A cold shock domain is a small β-barrel whose nucleic-acid-binding face mixes exposed aromatic rings with basic side chains. That mixture sets the chemical problem here. A binder needs apolar side chains to cover the rings, yet the same surface carries positive charges, a few acidic groups and a glycine-rich stretch whose backbone is open to hydrogen bonding. Grease alone leaves the charges unanswered, and charge alone leaves the rings exposed.

The target is a bacterial cold shock domain-containing protein, and the binder is a 73-residue helical miniprotein.

Target sequence: MRGAVKWYDARKGFGFITAADGAEYFVHRSALGSRRALRRGQVVAFRLGEGESGGPQVIDLEHLPKSAKQPES

Starting binder sequence: GEQEEEEEQEEAAREAIAELFEAVEAAAARGGSRSTARRYLRRIMRKYPKLSPKYRQIIANFFFITIKEYFFQ

This is the structural model for those sequences.
């Protein structure tokens, strides 16, 4: 799935992703793997998994670069 | 209306998560137990009784992930 970061609180390690269809999904920093952090408006690809208490949450999130020059650094 | 209540629930959930995160972090820093942190979860849930099952699920998922990060099983 594709979407954009709605907002992300790096200190608390959580935020929300707005998917391309407008649905919003909870994301925790554990879904980022070794990634640094999310930025508001960042375009991402992700999968949905089931949370420990149920319901969808983001897993396996990847940043999608818009420009090959800038994001490569 | 129902739309206004949904917006209130989203804001309440965000506040509940922020409050819960700080309580878990403080409990871990003071050498507290997972049972102490779970009591904070129950207290937060009772403090925000208007939360729908959807948002209660999101808060619970956040809590369990955060507990694992701070207390290790």

Two binder helices do most of the work. From helix 1, Arg14 lies against target Trp7, Ile17 against target Phe14, and Ala18 and Phe21 against target Lys12, while Glu10 sits near target Glu24, a like charge. From helix 3, Ile58 covers target Phe26, and Phe62 reaches target Phe14, Phe26 and His28. Gln57 and Asn61 hydrogen-bond to the backbone of the target's 51–54 stretch, Ile65 meets target His28, and Lys68 and Glu69 form salt bridges with target Glu52 and Arg29.

All structures and effects described below are calculated by a prediction model; none has been tested by experiment. Each variant is compared with the template, the best design reached so far.

### Variant 1: Ala18Ser/Lys68Glu/Glu69Gln

This variant changes one residue in helix 1 and two near the end of helix 3. The combination is predicted to be neutral, so the template stays as it is. Ser18 keeps the contact with target Lys12. The other two replacements give up salt bridges: Glu68 no longer engages target Glu52, whose charge it now shares, and Gln69 only grazes target His28 instead of pairing with target Arg29. The contacts do not explain why these losses cost so little.

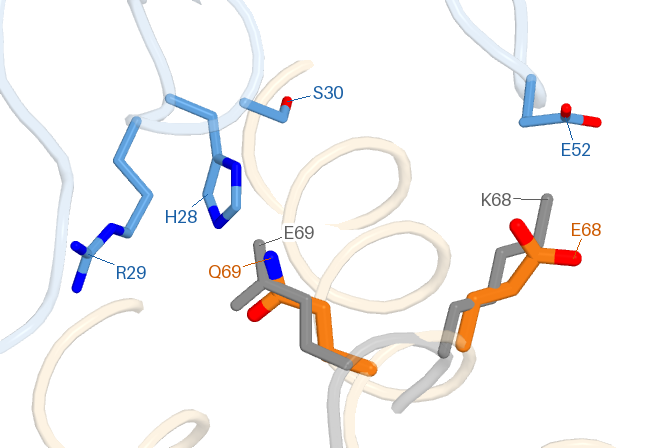
Close-up of Lys68Glu and Glu69Gln near target His28, Arg29, Ser30 and Glu52, with the old side chains in gray, the new ones in orange and the target's residues in blue. Each close-up shows one of several predicted models, with close polar atoms joined by dashes; the text goes by what most predictions agree on, which may be fewer bonds.

### Variant 2: Gln57Arg/Ala60Pro/Asn61Pro

All three replacements fall in helix 3, where it faces the target's glycine-rich stretch. Together they are predicted to be deleterious, and the template is kept. In the template, the Gln57 side chain hydrogen-bonds to the backbone of target Ser53, and Asn61 does the same with target Glu52, Ser53 and Gly54. The model does not place the new residues reliably, so their contacts cannot be read. A likely reason for the loss is that proline disrupts helices and its side chain cannot replace asparagine's hydrogen bonds. The share due to Arg57 is unknown.

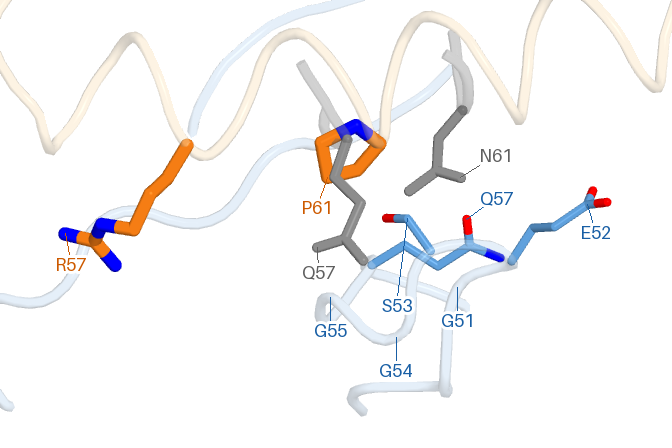
Close-up of Gln57Arg and Asn61Pro beside target Gly51, Glu52, Ser53, Gly54, Gly55 and Gln57.

### Variant 3: Gln57Asn/Ile65Leu

Here helix 3 receives two conservative replacements, a shorter amide at 57 and an isomeric aliphatic side chain at 65. The pair is predicted to be strongly beneficial, and both changes enter the template. Asn57 still touches target Gly54 but loses the hydrogen bond to the backbone of target Ser53. Leu65 still covers target His28, and the neighboring Thr66 gains a hydrogen bond to that histidine. This new polar contact may contribute to the gain, although the pair does not show which replacement matters more.

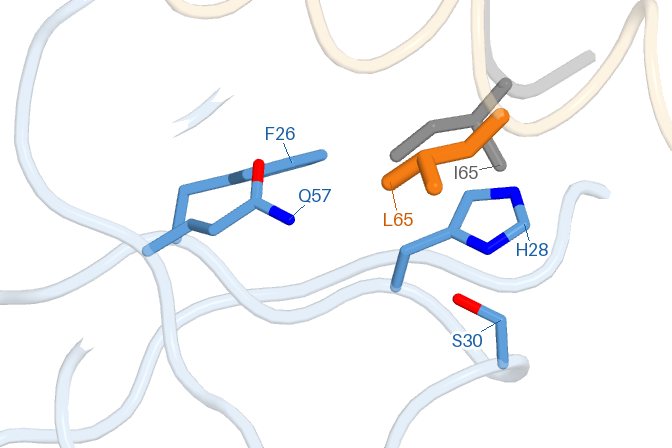
Close-up of Ile65Leu near target Phe26, His28, Ser30 and Gln57.

### Variant 4: Glu10Asp/Glu69Pro

One replacement shortens an acid in helix 1; the other puts proline near the end of helix 3. This is a far poorer predicted binder, and the template is unchanged. In the template, Glu10 forms a salt bridge with target Lys6 and both hydrogen-bonds to and packs against target Trp7, despite lying close to target Glu24. Glu69 pairs with target Arg29. Neither new side chain is placed dependably. Proline has no charge with which to hold Arg29, which probably accounts for part of the drop; the effect of Asp10 cannot be separated from it.

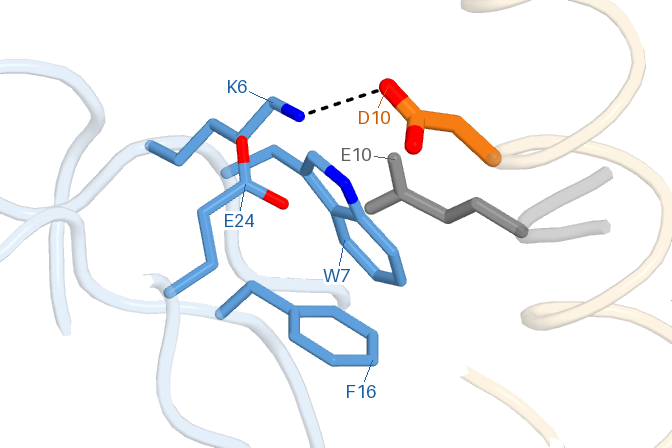
Close-up of Glu10Asp near target Lys6, Trp7, Phe16 and Glu24.

### Variant 5: Ile58Val/Ala60Ser

Both replacements are small and lie in helix 3. Position 58 covers target Phe16 and Phe26, while position 60 sits at the edge of the contact with target Ser53. The result is predicted to be neutral, and neither change is carried forward. Val58 still covers both phenylalanines, and Ser60 touches Ser53 as lightly as alanine did. Elsewhere, Asn61 loses its packing against Ser53 and Glu6 comes near target Glu24. The preserved apolar cover at 58 plausibly explains why so little changes.

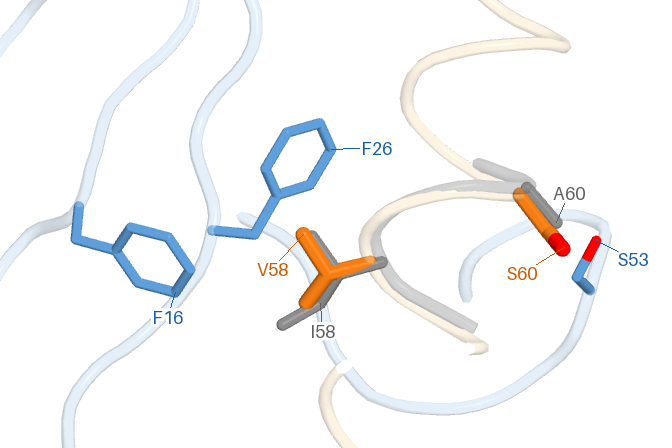
Close-up of Ile58Val and Ala60Ser near target Phe16, Phe26 and Ser53.

### Variant 6: Ala60Glu/Asn61Lys

Two charged residues now replace a small one and a polar one in helix 3. The variant is predicted to be deleterious, so alanine and asparagine remain. Glu60 finds no lasting partner on the target. Lys61 moves to target Gly55 and hydrogen-bonds to the backbone of target Pro56, giving up Asn61's contacts with Gly51 and Ser53 and its hydrogen bonds to the backbone of Glu52, Ser53 and Gly54. One new hydrogen bond probably does not repay the loss of several, though Glu60 may also contribute.

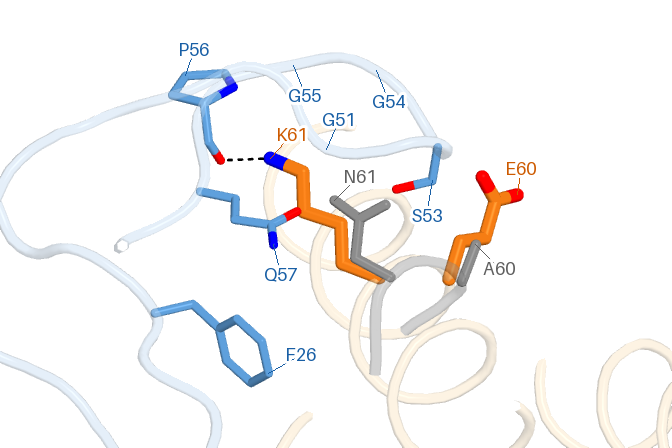
Close-up of Ala60Glu and Asn61Lys near target Phe26, Gly51, Ser53, Gly54, Gly55, Pro56 and Gln57.

### Variant 7: Glu10Met/Ala28Lys/Lys54Arg

This variant replaces the acid at position 10 with a long apolar side chain and changes two more distant residues, 28 in helix 1 and 54 in helix 3. It is a better predicted binder, and all three changes join the template. Met10 gives up the salt bridge with target Lys6 but packs on target Trp7 and Phe16. Arg54 gains a hydrogen bond to the backbone of target Glu24, whereas Lys28 touches nothing on the target. An apolar side chain suits the two aromatic rings, and removing a negative charge from beside Glu24 may help too. The three effects are not separated.

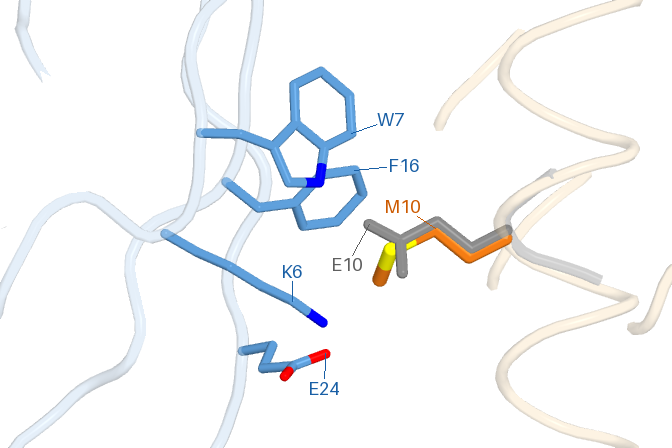
Close-up of Glu10Met near target Lys6, Trp7, Phe16 and Glu24.

### Variant 8: Glu22Asp/Phe62Leu/Glu69Gln

The replacements here shorten an acid in helix 1, exchange an aromatic ring for an aliphatic side chain in helix 3, and neutralize Glu69. Predicted binding falls sharply, and the template stands. Asp22 loses the salt bridge with target Arg11. Leu62 keeps target Phe14 and Phe26 but no longer reaches His28, and the hydrogen bond from Thr66 to that histidine also disappears. Gln69 barely meets His28 and Arg29. The combined loss of aromatic surface and charge pairing is a reasonable explanation, but no single replacement can be blamed.

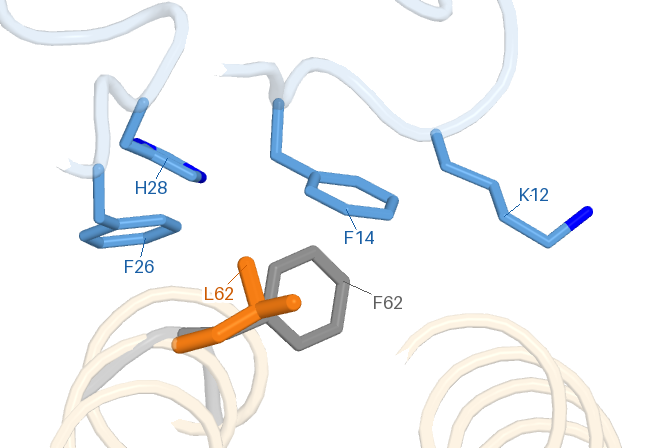
Close-up of Phe62Leu near target Lys12, Phe14, Phe26 and His28.

### Variant 9: Gln3Arg/Arg34Val

Position 3 lies near the start of helix 1 and position 34 in helix 2; neither side chain steadily touches the target in the template. The pair is predicted to be beneficial, and both replacements are carried forward. Arg3 and Val34 make no steady target contact either. The interface therefore offers no explanation for the gain, which is a reminder that predicted effects can arise away from the contact surface.

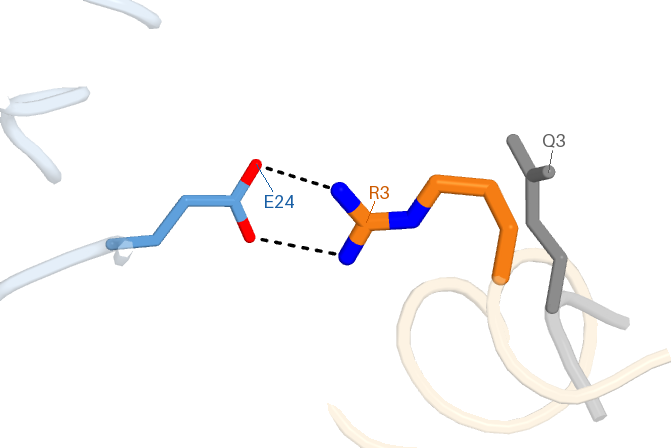
Close-up of Gln3Arg, with target Glu24 drawn.

### Variant 10: Met10Trp/Asn57Tyr

Two large aromatic residues are introduced, one in each of the main contacting helices. The variant is predicted to be strongly deleterious, and Met10 and Asn57 stay. Trp10 still packs on target Trp7 and Phe16 but loses Lys6, while Tyr57 touches target Gly54 and Gly55. At the same time, two binder residues that were not replaced lose contacts: Ala18 with target Lys12, and Tyr55 with target Phe16. Excess bulk is a plausible cause, since the new rings gain little while neighboring contacts are lost.

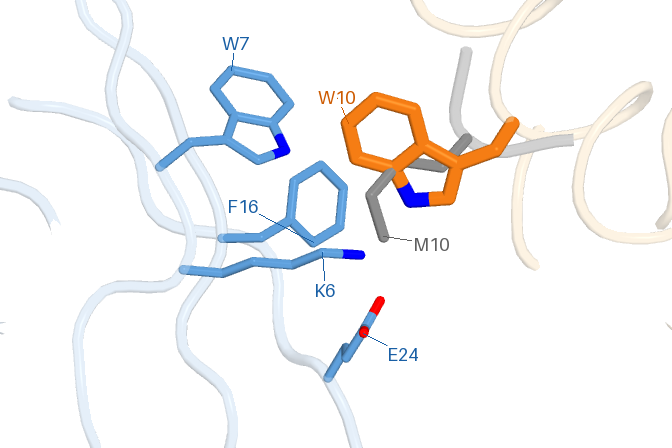
Close-up of Met10Trp near target Lys6, Trp7, Phe16 and Glu24.

### Variant 11: Asn57Leu/Ile58Ala/Phe64Val

Three replacements in helix 3 make position 57 apolar and trim the side chains at 58 and 64. This is a much poorer predicted binder, and the template does not change. Leu57 still touches target Gly54, and Val64 still lies against target Glu52. The visible loss is at 58, where alanine keeps Phe26 but no longer reaches Phe16. Alanine is probably too small to cover both rings, although the other two replacements may share the cost.

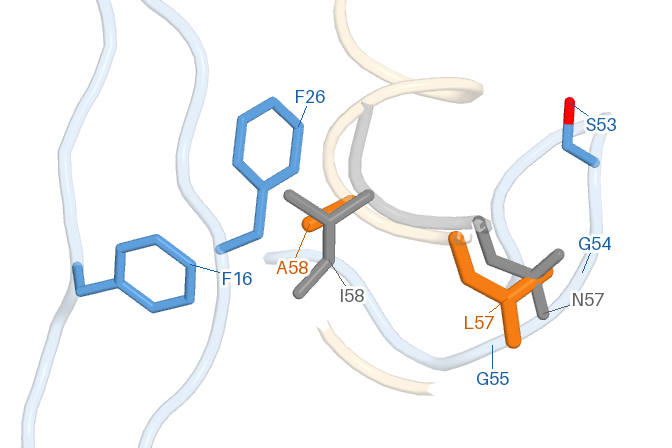
Close-up of Asn57Leu and Ile58Ala near target Phe16, Phe26, Ser53, Gly54 and Gly55.

### Variant 12: Arg3Lys/Ala18Gly/Glu69Asp

Each of these replacements is modest: one base for another, the loss of a methyl group, and an acid shortened by one carbon. Together they are predicted to be deleterious, and none is kept. Lys3, like Arg3, has no steady target contact. Gly18 only brushes target Lys12, and Asp69 loses the salt bridge with target Arg29. The shorter acid may not reach the arginine well, but the weakened contact at 18 could also matter.

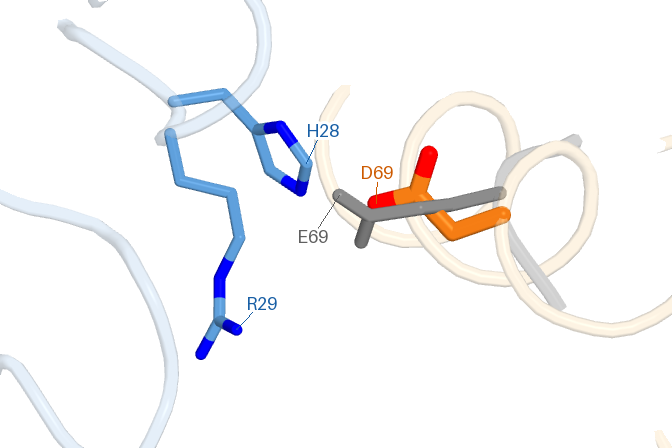
Close-up of Glu69Asp near target His28 and Arg29.

### Variant 13: Glu6Leu/Ile58Lys

One replacement removes a negative charge from helix 1 near target Glu24; the other places a positive charge on the apolar face of helix 3. The outcome is predicted to be strongly deleterious, and the template is retained. Leu6 no longer sets a like charge beside Glu24, but it gains no steady contact. Lys58 leaves target Phe16 and Phe26 and only skims Glu24, while Arg54 loses its hydrogen bond to the backbone of Glu24. A charged side chain is likely a poor substitute for aliphatic cover over two phenylalanines.

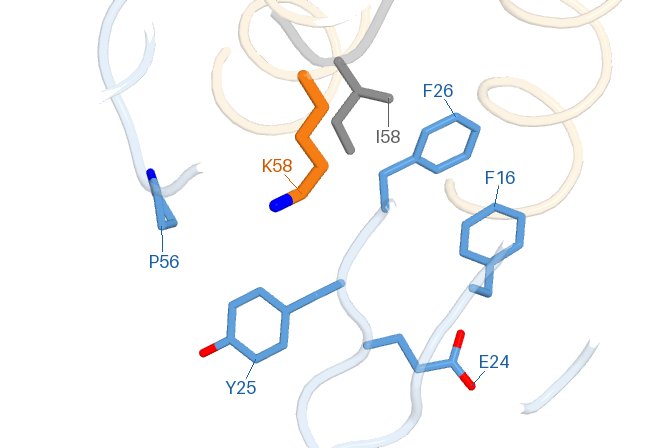
Close-up of Ile58Lys near target Phe16, Glu24, Tyr25, Phe26 and Pro56.

### Variant 14: Gly1Ser/Ile58Val/Phe64Ile

The first replacement is at the binder's flexible start; the other two are in helix 3. The combination is a better predicted binder, and all three changes enter the template. Ser1 does not touch the target. Val58 covers target Phe16 and Phe26 as isoleucine did, and Ile64 keeps the contact with target Glu52. The contacts are essentially preserved, so they show that the changes are compatible with the interface without revealing the source of the gain.

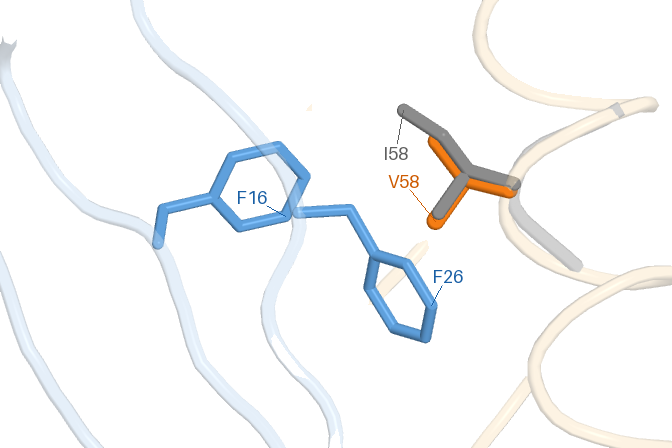
Close-up of Ile58Val near target Phe16 and Phe26.

### Variant 15: Ile17Glu/Glu22Met

These two helix 1 replacements put an acid where an apolar residue was and an apolar residue where an acid was. Predicted binding worsens greatly, and the template remains. Ile17 packs on target Phe14, and Glu22 forms a salt bridge with target Arg11. The model gives no dependable placement for either new side chain. The mismatch is still clear in outline: a charge suits the phenylalanine poorly, and methionine cannot pair with the arginine. Their separate costs are unknown.

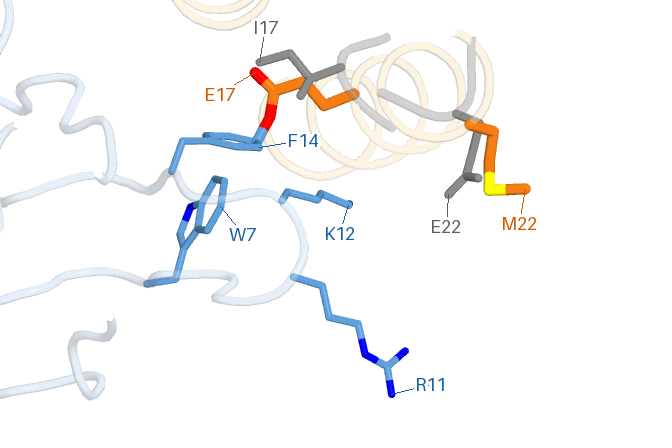
Close-up of Ile17Glu and Glu22Met near target Trp7, Arg11, Lys12 and Phe14.

### Variant 16: Asn61Gly/Leu65Pro

Both replacements lie on the target-facing side of helix 3. The pair is predicted to be strongly deleterious, and the template is left intact. Asn61 supplies the hydrogen bonds to the backbone of target Glu52, Ser53 and Gly54, and Leu65 covers target His28. The new residues cannot be placed with certainty. Glycine has no side chain with which to make those hydrogen bonds, and both glycine and proline tend to weaken helices, so lost contacts and lost helical order may both contribute.

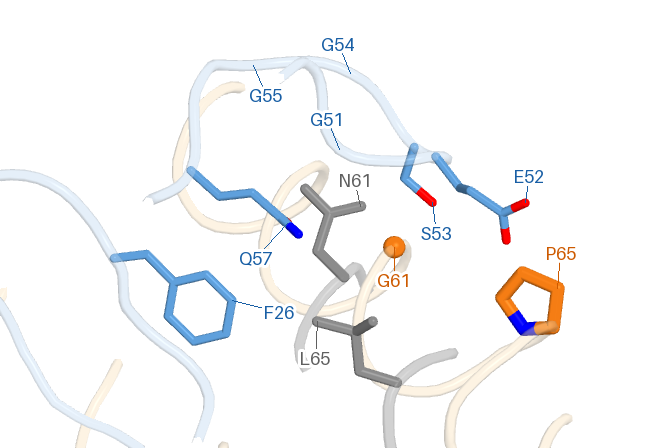
Close-up of Asn61Gly and Leu65Pro, laid onto the earlier design's pose, near target Phe26, Gly51, Glu52, Ser53, Gly54, Gly55 and Gln57.

### The best design and what the target wants

The best design is the template as it stands after Gly1Ser/Ile58Val/Phe64Ile. Compared with the starting binder, it also carries Gln3Arg, Glu10Met, Ala28Lys, Arg34Val, Lys54Arg, Gln57Asn and Ile65Leu, and it is a far better predicted binder.

Final binder sequence: SEREEEEEQMEAAREAIAELFEAVEAAKARGGSVSTARRYLRRIMRKYPKLSPRYRNVIANFFILTIKEYFFQ

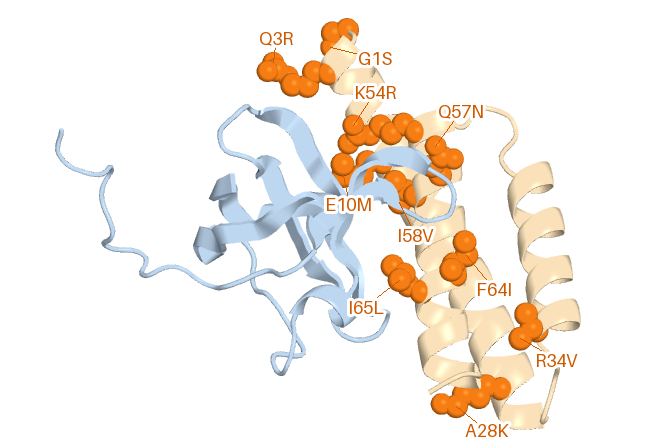
The whole final complex, with the target in pale blue, the binder in pale orange, and the side chains that differ from the start shown as orange spheres.

The predictions favor apolar cover over the target's rings, fitted to each place. At binder position 58, isoleucine or valine spans target Phe16 and Phe26, while variants with alanine or lysine there fare much worse. Position 10 appears to suit methionine against target Trp7 and Phe16; aspartate and tryptophan both appear in losing combinations. Ile17 and Phe62 seem worth keeping over target Phe14, with Phe62 also reaching Phe26 and His28. Leu65 suits His28.

Polar positions need equal care. Asn61 is the clearest case: proline, lysine and glycine each appear in a poorer variant, and none reproduces its hydrogen bonds to the target's backbone. At 57, a compact asparagine is favored over arginine, tyrosine or leucine. Glu22 and Glu69 answer target Arg11 and Arg29, but Glu69Gln is neutral in one combination, so the value of that charge may depend on context. The salt bridge from Lys68 to target Glu52 also appears dispensable in that single test.

The predictions advise against proline in helix 3, charge over the phenylalanines, and large side chains where space is limited. Position 18 seems to want a small residue, alanine or perhaps serine, with glycine less promising. Because nearly every lesson comes from replacements made together, each is a guide to the next design rather than a measured rule. The gains at positions that never touch the target remain unexplained.